# Substitutions in a minibinder directed at a sensory rhodopsin transducer

Target, a sensory rhodopsin transducer from Pseudomonadota (possibly a single domain): MSEALGKKVWAFPDAFLPAKGHPYKTTNHGDQFSHESLCIINYDKNSAEIVLDFLYEDQDPIENYIFTMKGKRSIHLRLDDIEINNQKLPREKPYSIVLKSNINVVAQLSRLDTTSEHNAFMTAMGWGSDV

Starting binder, 73 residues: MVEAEVFNLGDDRALVRLSDDDYKLAQVIKKKGDSFEVIRSDPNTSEESLKRFSNYSVDYEKIGDEFEVIVRQ

A model of the two together, with the target as the first chain:
Amino acid sequence: MSEALGKKVWAFPDAFLPAKGHPYKTTNHGDQFSHESLCIINYDKNSAEIVLDFLYEDQDPIENYIFTMKGKRSIHLRLDDIEINNQKLPREKPYSIVLKSNINVVAQLSRLDTTSEHNAFMTAMGWGSDV
Amino acid sequence: MVEAEVFNLGDDRALVRLSDDDYKLAQVIKKKGDSFEVIRSDPNTSEESLKRFSNYSVDYEKIGDEFEVIVRQ
Repeated sequence: MSEALGKKVWAFPDAFLPAKGHPYKTTNHGDQFSHESLCIINYDKNSAEIVLDFLYEDQDPIENYIFTMKGKRSIHLRLDDIEINNQKLPREKPYSIVLKSNINVVAQLSRLDTTSEHNAFMTAMGWGSDV
Repeated sequence: MVEAEVFNLGDDRALVRLSDDDYKLAQVIKKKGDSFEVIRSDPNTSEESLKRFSNYSVDYEKIGDEFEVIVRQ
């Protein structure tokens, strides 16, 4: 396990799934609608086991989304596509993400908002923690 | 042989990973009173991994803030 790249715990205080919005055409992906992607690197040779907890202002957390990420890989997890107990994350509600992994990873959050005539893009690196 | 790793998640929860060669099973467990419950398993676990680990007995202990996992066949 390399101590040089990444952390086992990551926080993203400001997450938000906008309403689906209008289609936005890109060169390589066809129509895109509002979404967020959690972008993760595992530079270790071993697979990472990752657990996400989603925290909200006015409801109980949605917890324990678990997945495996192969070693020496990059992933882009669409948060609009994940399901917990057969339900997707609610749109139009501010939330935060806590990521915990058994090995070091690096994590970044990206958002596309297509709800207005002007598309909005945001990206933020997570806050990595050793605890 | 089966190896077990445990990572504390807080709130009486732990991430437990069982591995044997290329077979893997990852689960979130939670301590409830004197017992332990498997809250969720990685839904992308292969059928081969599920079959491989179906023959093992897994016991959990929590001493203070630390979890231990004991695997028997």

The site is mostly β-strand. Target Val51 and Ile66 offer hydrophobic surface, bordered by acidic Glu49, Asp53 and Glu63, polar Asn64 and Thr68, and the Lys100–Asn102 segment. The binder faces it with four strands and adjoining loops.

All structures and binding outcomes here are computed by a predictive model, not measured. Each round alters the parent sequence, the best binder so far.

## Round 1: p.Lys24Leu/p.Asp42Glu

Binder Lys24 grazes target Ser47, Glu49 and Thr68. Loop residue Asp42 lies against target Phe67 and hydrogen-bonds to Thr68, near the like-charged Glu49. Carrying both substitutions, the binder is predicted to be far weaker than the parent sequence. No reliable pose emerges. Glutamate may be too long for this loop, and losing lysine removes a positive charge near an acidic surface.

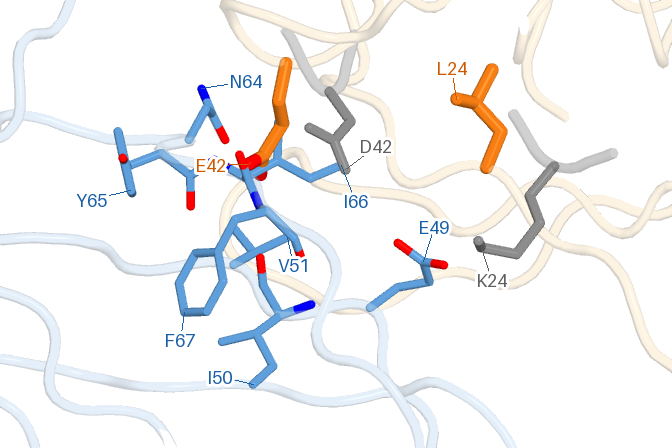
Binder p.Lys24Leu/p.Asp42Glu overlaid on the earlier pose near target Glu49 and Phe67, with old side chains gray, new ones orange and target residues blue. Throughout, dashed lines are the polar contacts of just the one model drawn; some don't hold up in repeat predictions, and the text doesn't count them.

## Round 2: p.Arg40Val/p.Ser41Glu

On binder strand 4, Arg40 rests on target Ile66 and hydrogen-bonds to Asn85 and the Asn64 backbone, while Ser41 brushes Ile66. With these substitutions in place, predicted binding is much weaker, and placement is uncertain. Branched valine may fit poorly, or the shift toward negative charge may be unfavorable.

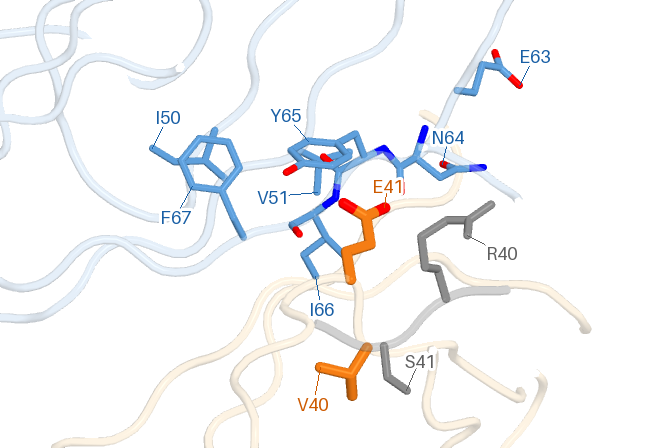
Binder p.Arg40Val/p.Ser41Glu overlaid on the earlier pose near target Asn64 and Ile66.

## Round 3: p.Leu9Asn/p.Arg40Thr

Besides Arg40, this round replaces Leu9 on binder strand 1, which contacts target Val51 and Lys100 and has a backbone hydrogen bond with the latter. Predicted binding is severely impaired, with no dependable pose. Polar asparagine plausibly suits Val51 poorly, although threonine could also be responsible.

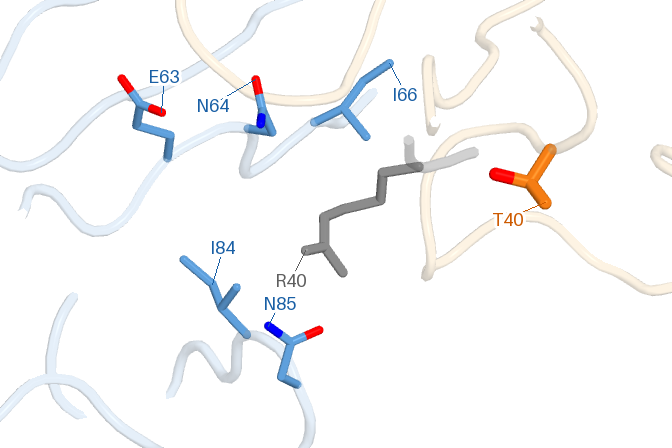
Binder p.Arg40Thr overlaid on the earlier pose near target Asn64, Ile66 and Asn85.

## Round 4: p.Ile39Leu/p.Pro43Ile

Binder Ile39 sits against target Asn64, and loop residue Pro43 skims Ile66. Carrying this pair, the binder is probably far weaker, and the model cannot place it reliably. The original contacts do not explain so large an effect.

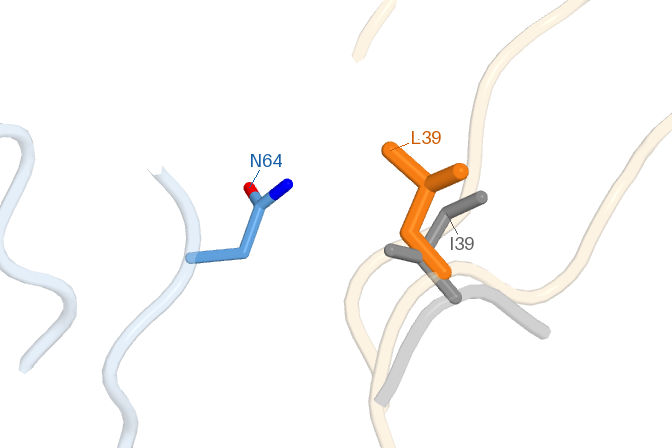
Binder p.Ile39Leu beside target Asn64.

## Round 5: p.Ile39Met/p.Asp42Thr

These substitutions alter the binder's contacts with target Asn64 and with Phe67 and Thr68, respectively. With both in place, predicted binding is about the same, and the parent sequence stays. Met39 still meets target Asn64. Thr42 lies against Ile66 and Phe67 but lacks the Thr68 hydrogen bonds, and binder Leu9 and Leu15 lose target Val51. Relief of charge repulsion may offset these losses.

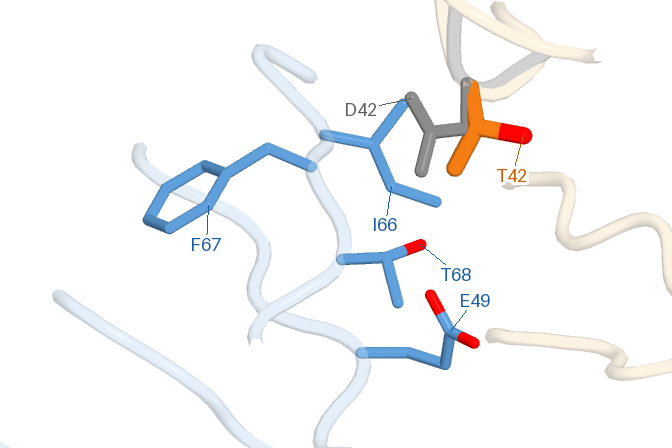
Binder p.Asp42Thr among target Glu49, Ile66, Phe67 and Thr68.

## Round 6: p.Gln27Asn/p.Ser41Tyr

Binder Gln27, on strand 3, and Ser41 both touch target Ile66 only lightly. Predicted binding is greatly impaired, leaving no credible pose. Tyrosine may crowd the interface, but its effect cannot be separated from that of shortening Gln27.

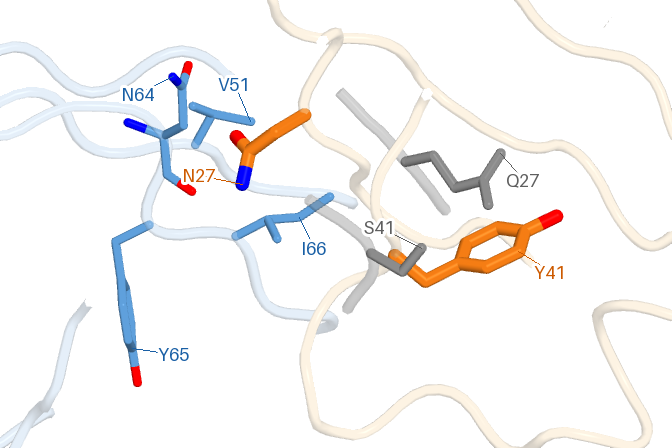
Binder p.Gln27Asn/p.Ser41Tyr overlaid on the earlier pose near target Tyr65 and Ile66.

## Round 7: p.Phe7Leu/p.Arg40Tyr

Phe7, on binder strand 1, lies against target Lys8, Ser101 and Asn102, while Arg40 reaches Asn64, Ile66 and Asn85. Carrying these substitutions, the binder is expected to be much weaker. Its position is unresolved. Branched leucine and a rigid tyrosine ring could each be awkward shapes here.

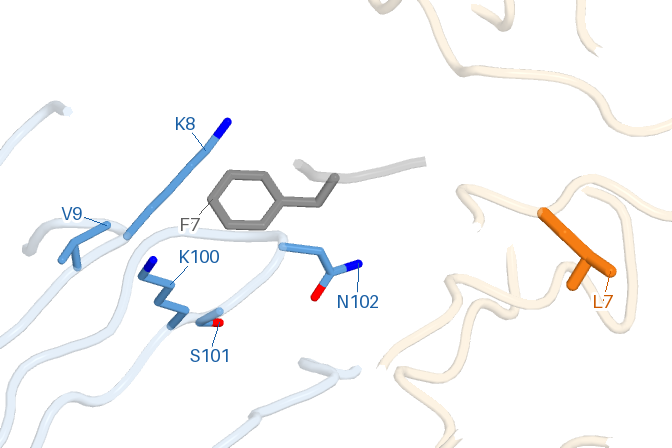
Binder p.Phe7Leu overlaid on the earlier pose near target Lys8, Ser101 and Asn102.

## Round 8: p.Arg13Tyr/p.Arg40Thr

Arg13, on binder strand 2, forms a salt bridge with target Asp53 and a hydrogen bond with Asn64, though it lies near positive Lys100. With both arginines replaced, predicted binding is far weaker and no trustworthy pose remains. Tyrosine cannot form the salt bridge, a plausible cost, but Thr40 may contribute too.

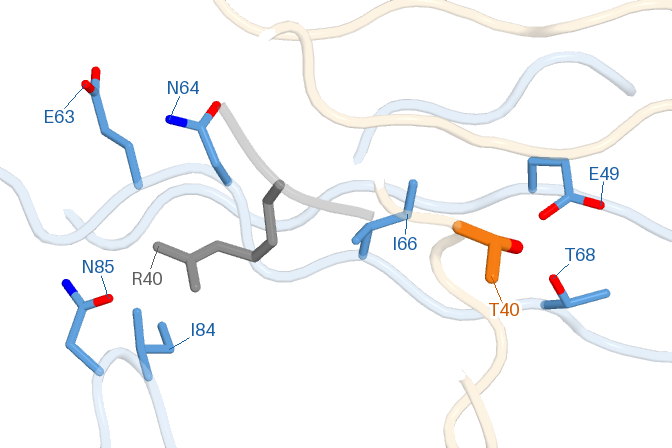
Binder p.Arg40Thr overlaid on the earlier pose near target Glu63, Asn64 and Ile66.

## Round 9: p.Phe7Gln/p.Arg17Asn

Binder Phe7 covers target Ser101 and Asn102. Arg17, on strand 2, forms a salt bridge with target Glu49 and hydrogen-bonds to Ser47. Predicted binding is impaired. Gln7 hydrogen-bonds to the backbone of target Ser101 and Asn102, Asn17 merely rests on Glu49, and binder Val28 loses target Ile66. The new hydrogen bonds apparently do not repay the lost charge pairing and packing.

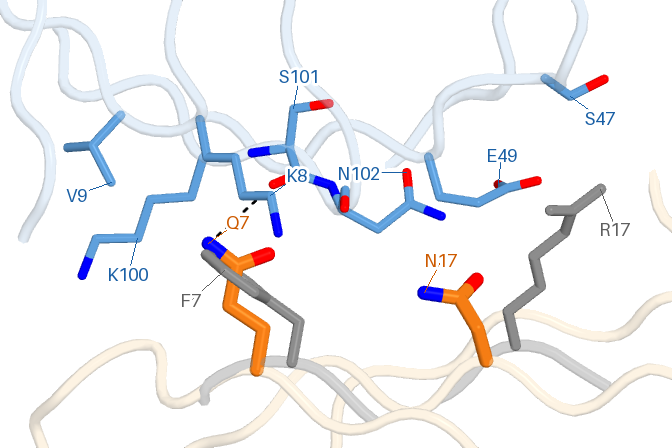
Binder p.Phe7Gln/p.Arg17Asn near target Ser47, Glu49, Ser101 and Asn102.

## Round 10: p.Phe7Met/p.Pro43Lys

Binder Phe7 contacts target Lys8, Ser101 and Asn102, and Pro43 grazes Ile66. Carrying this pair, the binder is predicted to be stronger and becomes the parent sequence. Met7 keeps only target Ser101, and Lys43 brushes Tyr65 and Ile66. Binder Arg17 gains target Asn102 but loses its Ser47 hydrogen bond, and binder Val28 loses target Ile66. These contacts do not explain the gain, though added positive charge or a freer loop might.

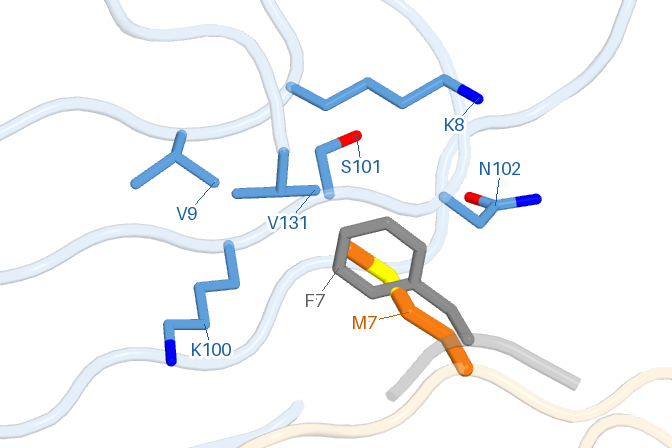
Binder p.Phe7Met near target Lys8, Ser101 and Asn102.

## Round 11: p.Arg40Tyr/p.Lys43Pro

Binder Arg40 hydrogen-bonds to target Asn64 and Asn85, and Lys43 lightly touches Tyr65 and Ile66. With tyrosine and proline in place, predicted binding is much weaker, without a settled pose. Tyr40 recurs from round 7, suggesting a poor fit, although restoring proline may also cost something.

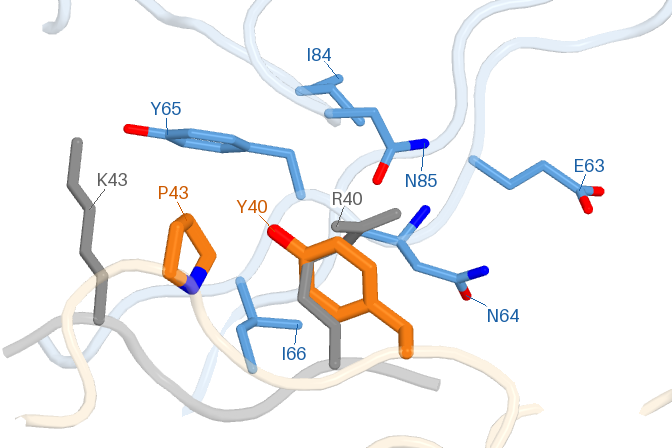
Binder p.Arg40Tyr/p.Lys43Pro near target Asn64, Tyr65, Ile66 and Asn85.

## Round 12: p.Leu9Tyr/p.Arg13Leu

Binder Leu9 contacts target Val51 and Lys100, and Arg13 pairs with Asp53. Predicted binding is severely impaired, and the binder cannot be placed with confidence. Tyrosine may be too large beside target Val51, while leucine would leave Asp53 without its partner.

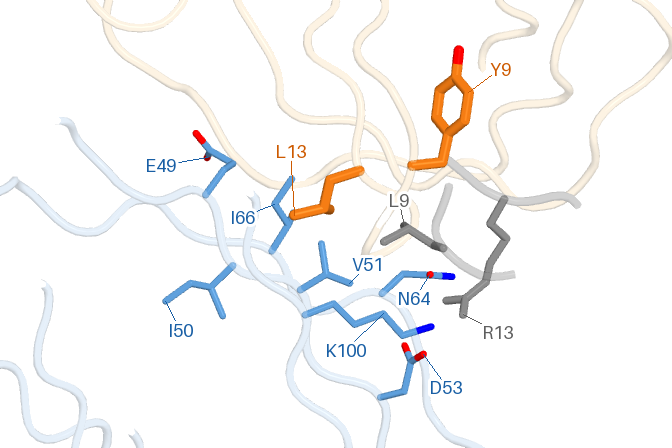
Binder p.Leu9Tyr/p.Arg13Leu overlaid on the earlier pose near target Val51, Asp53 and Lys100.

## Round 13: p.Asp42Ser/p.Ile63Ser

Binder Asp42 contacts target Ile66 and Phe67 and hydrogen-bonds to Thr68, still near Glu49. Binder Ile63, on strand 5, has no steady target contact. Carrying both substitutions, the binder is probably stronger, and it becomes the parent sequence. Ser42 keeps the packing and hydrogen bonds without the negative charge, a likely benefit, though Ser63, also out of contact, could act indirectly. Binder Val28 regains target Ile66. Binder Lys43 now rests on target Tyr65 and forms a backbone-to-backbone hydrogen bond with Ile66, which proline could not donate.

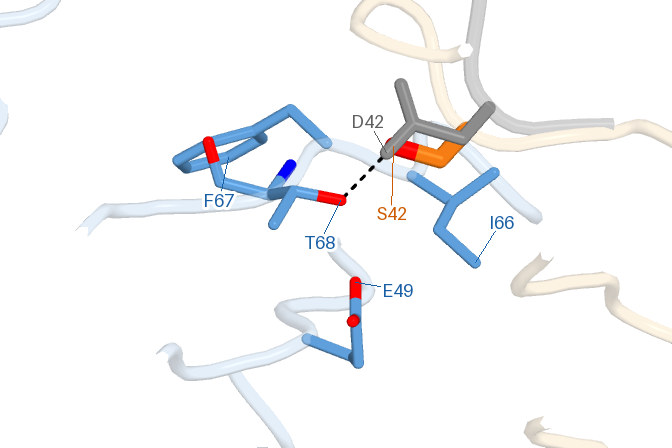
Binder p.Asp42Ser among target Glu49, Ile66, Phe67 and Thr68.

## Round 14: p.Arg40Ala/p.Ser41Ile

Binder Arg40 now hydrogen-bonds to target Asn85 and the backbone of Glu63 and Asn64, and contacts Ile66, which binder Ser41 skims. With this pair in place, predicted binding is about the same, so the parent sequence stays. Ala40 sits against target Asn64, and Ile41 only grazes Ile66. Binder Leu15, Arg17 and Lys43 gain contacts with target Val51, Ser47 and Glu83, respectively, while binder Val28 loses target Asn64 and binder Lys43 loses target Phe67. Arginine's hydrogen bonds thus appear dispensable here, perhaps because a small replacement lets the interface resettle.

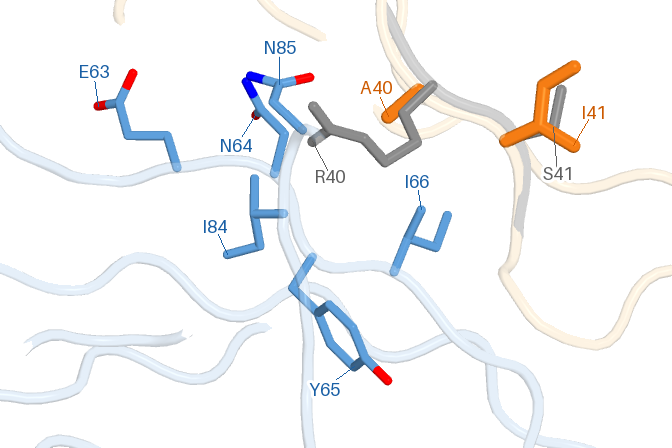
Binder p.Arg40Ala/p.Ser41Ile near target Asn64, Ile66 and Asn85.

## Round 15: p.Met7Leu/p.Ser42Lys

Binder Met7 lies against target Ser101 and Asn102, and Ser42 hydrogen-bonds to Thr68 beside Ile66 and Phe67. Predicted binding is greatly impaired, with no reliable pose. Lysine, like glutamate earlier, may be too long for position 42, but Leu7 also recurs from round 7.

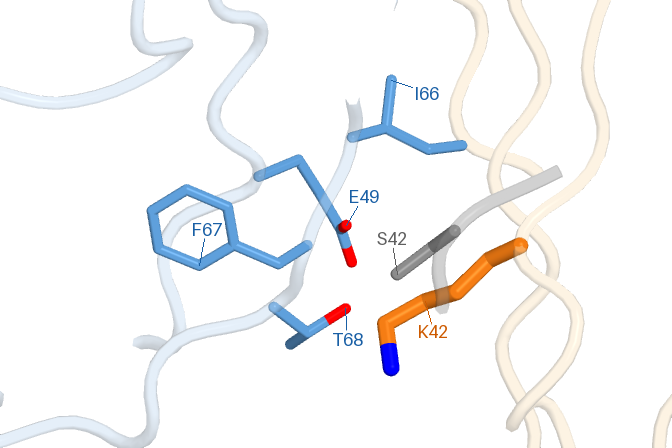
Binder p.Ser42Lys near target Glu49, Phe67 and Thr68.

## Round 16: p.Glu3Lys/p.Ser49Asp

Neither binder Glu3, on strand 1, nor binder Ser49, in the helix, contacts the target steadily. Carrying these substitutions, the binder is predicted to be stronger and becomes the parent sequence. Both new residues remain out of contact, but binder Leu15 gains target Val51, and binder Arg17 hydrogen-bonds to the backbone of target Ser47. Any effect is presumably indirect.

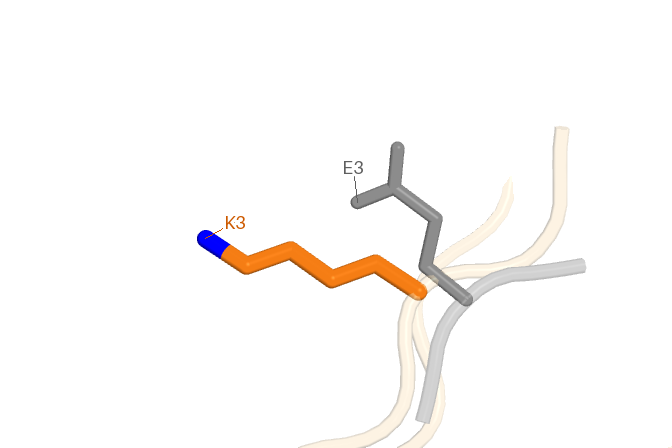
Binder p.Glu3Lys, with no target residue close enough to draw.

## Round 17: p.Gln27Tyr/p.Ser41Ile

Binder Gln27 and Ser41 both brush target Ile66. With this pair in place, predicted binding is far weaker. The replacements still only graze Ile66. Binder Arg40 gains packing against target Asn64, but binder Val28 loses target Asn64 and Ile66. Because Ile41 is tolerated in round 14, suspicion falls on Tyr27 or on this particular combination.

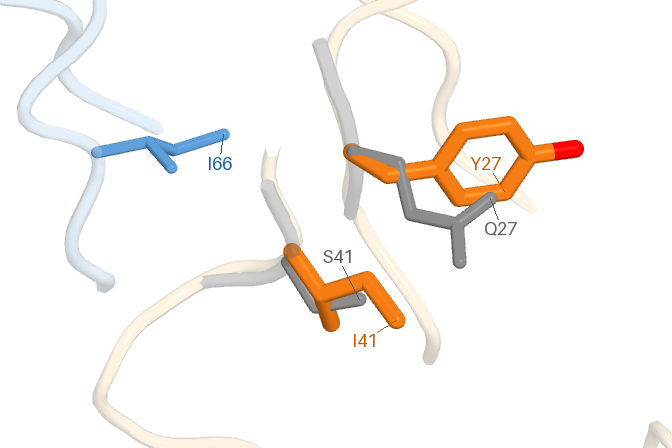
Binder p.Gln27Tyr/p.Ser41Ile beside target Ile66.

## Final design

The best design, from round 16, carries p.Glu3Lys/p.Phe7Met/p.Asp42Ser/p.Pro43Lys/p.Ser49Asp/p.Ile63Ser. Its predicted binding is far stronger than that of the starting binder, and its interface is modelled with confidence.

Final sequence: MVKAEVMNLGDDRALVRLSDDDYKLAQVIKKKGDSFEVIRSSKNTSEEDLKRFSNYSVDYEKSGDEFEVIVRQ

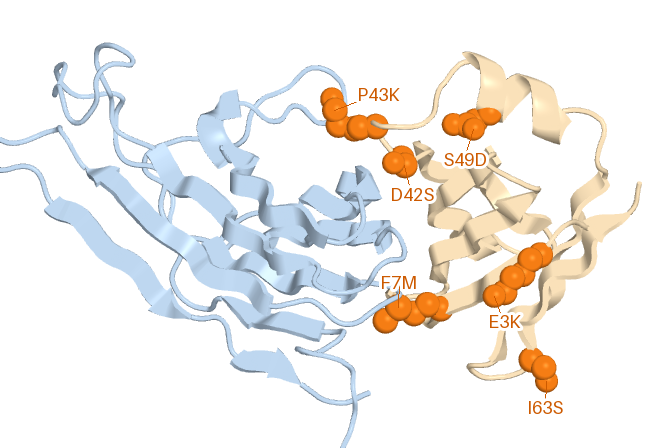
The final complex, with the target pale blue, the binder pale orange and substituted side chains as orange spheres.

## What the target favors

The predictions favor moderately sized aliphatic residues at binder positions 9, 15 and 28, covering target Val51 and Ile66, with binder Arg13 and Arg17 pairing with target Asp53 and Glu49. In the loop, they favor a short, neutral hydrogen-bonding residue at 42 to meet target Thr68, and lysine at 43, whose backbone bonds to target Ile66. Flexible methionine suits binder position 7 beside target Ser101, and position 40 accommodates arginine or, alongside Ile41, alanine.

Substitutions are tested only in pairs, so individual assignments remain inferences. The predictions argue against long side chains at binder position 42, β-branched or aromatic ones at 40, leucine at 7, asparagine or tyrosine at 9 and 27, glutamate or tyrosine at 41, and removal of either salt-bridging arginine.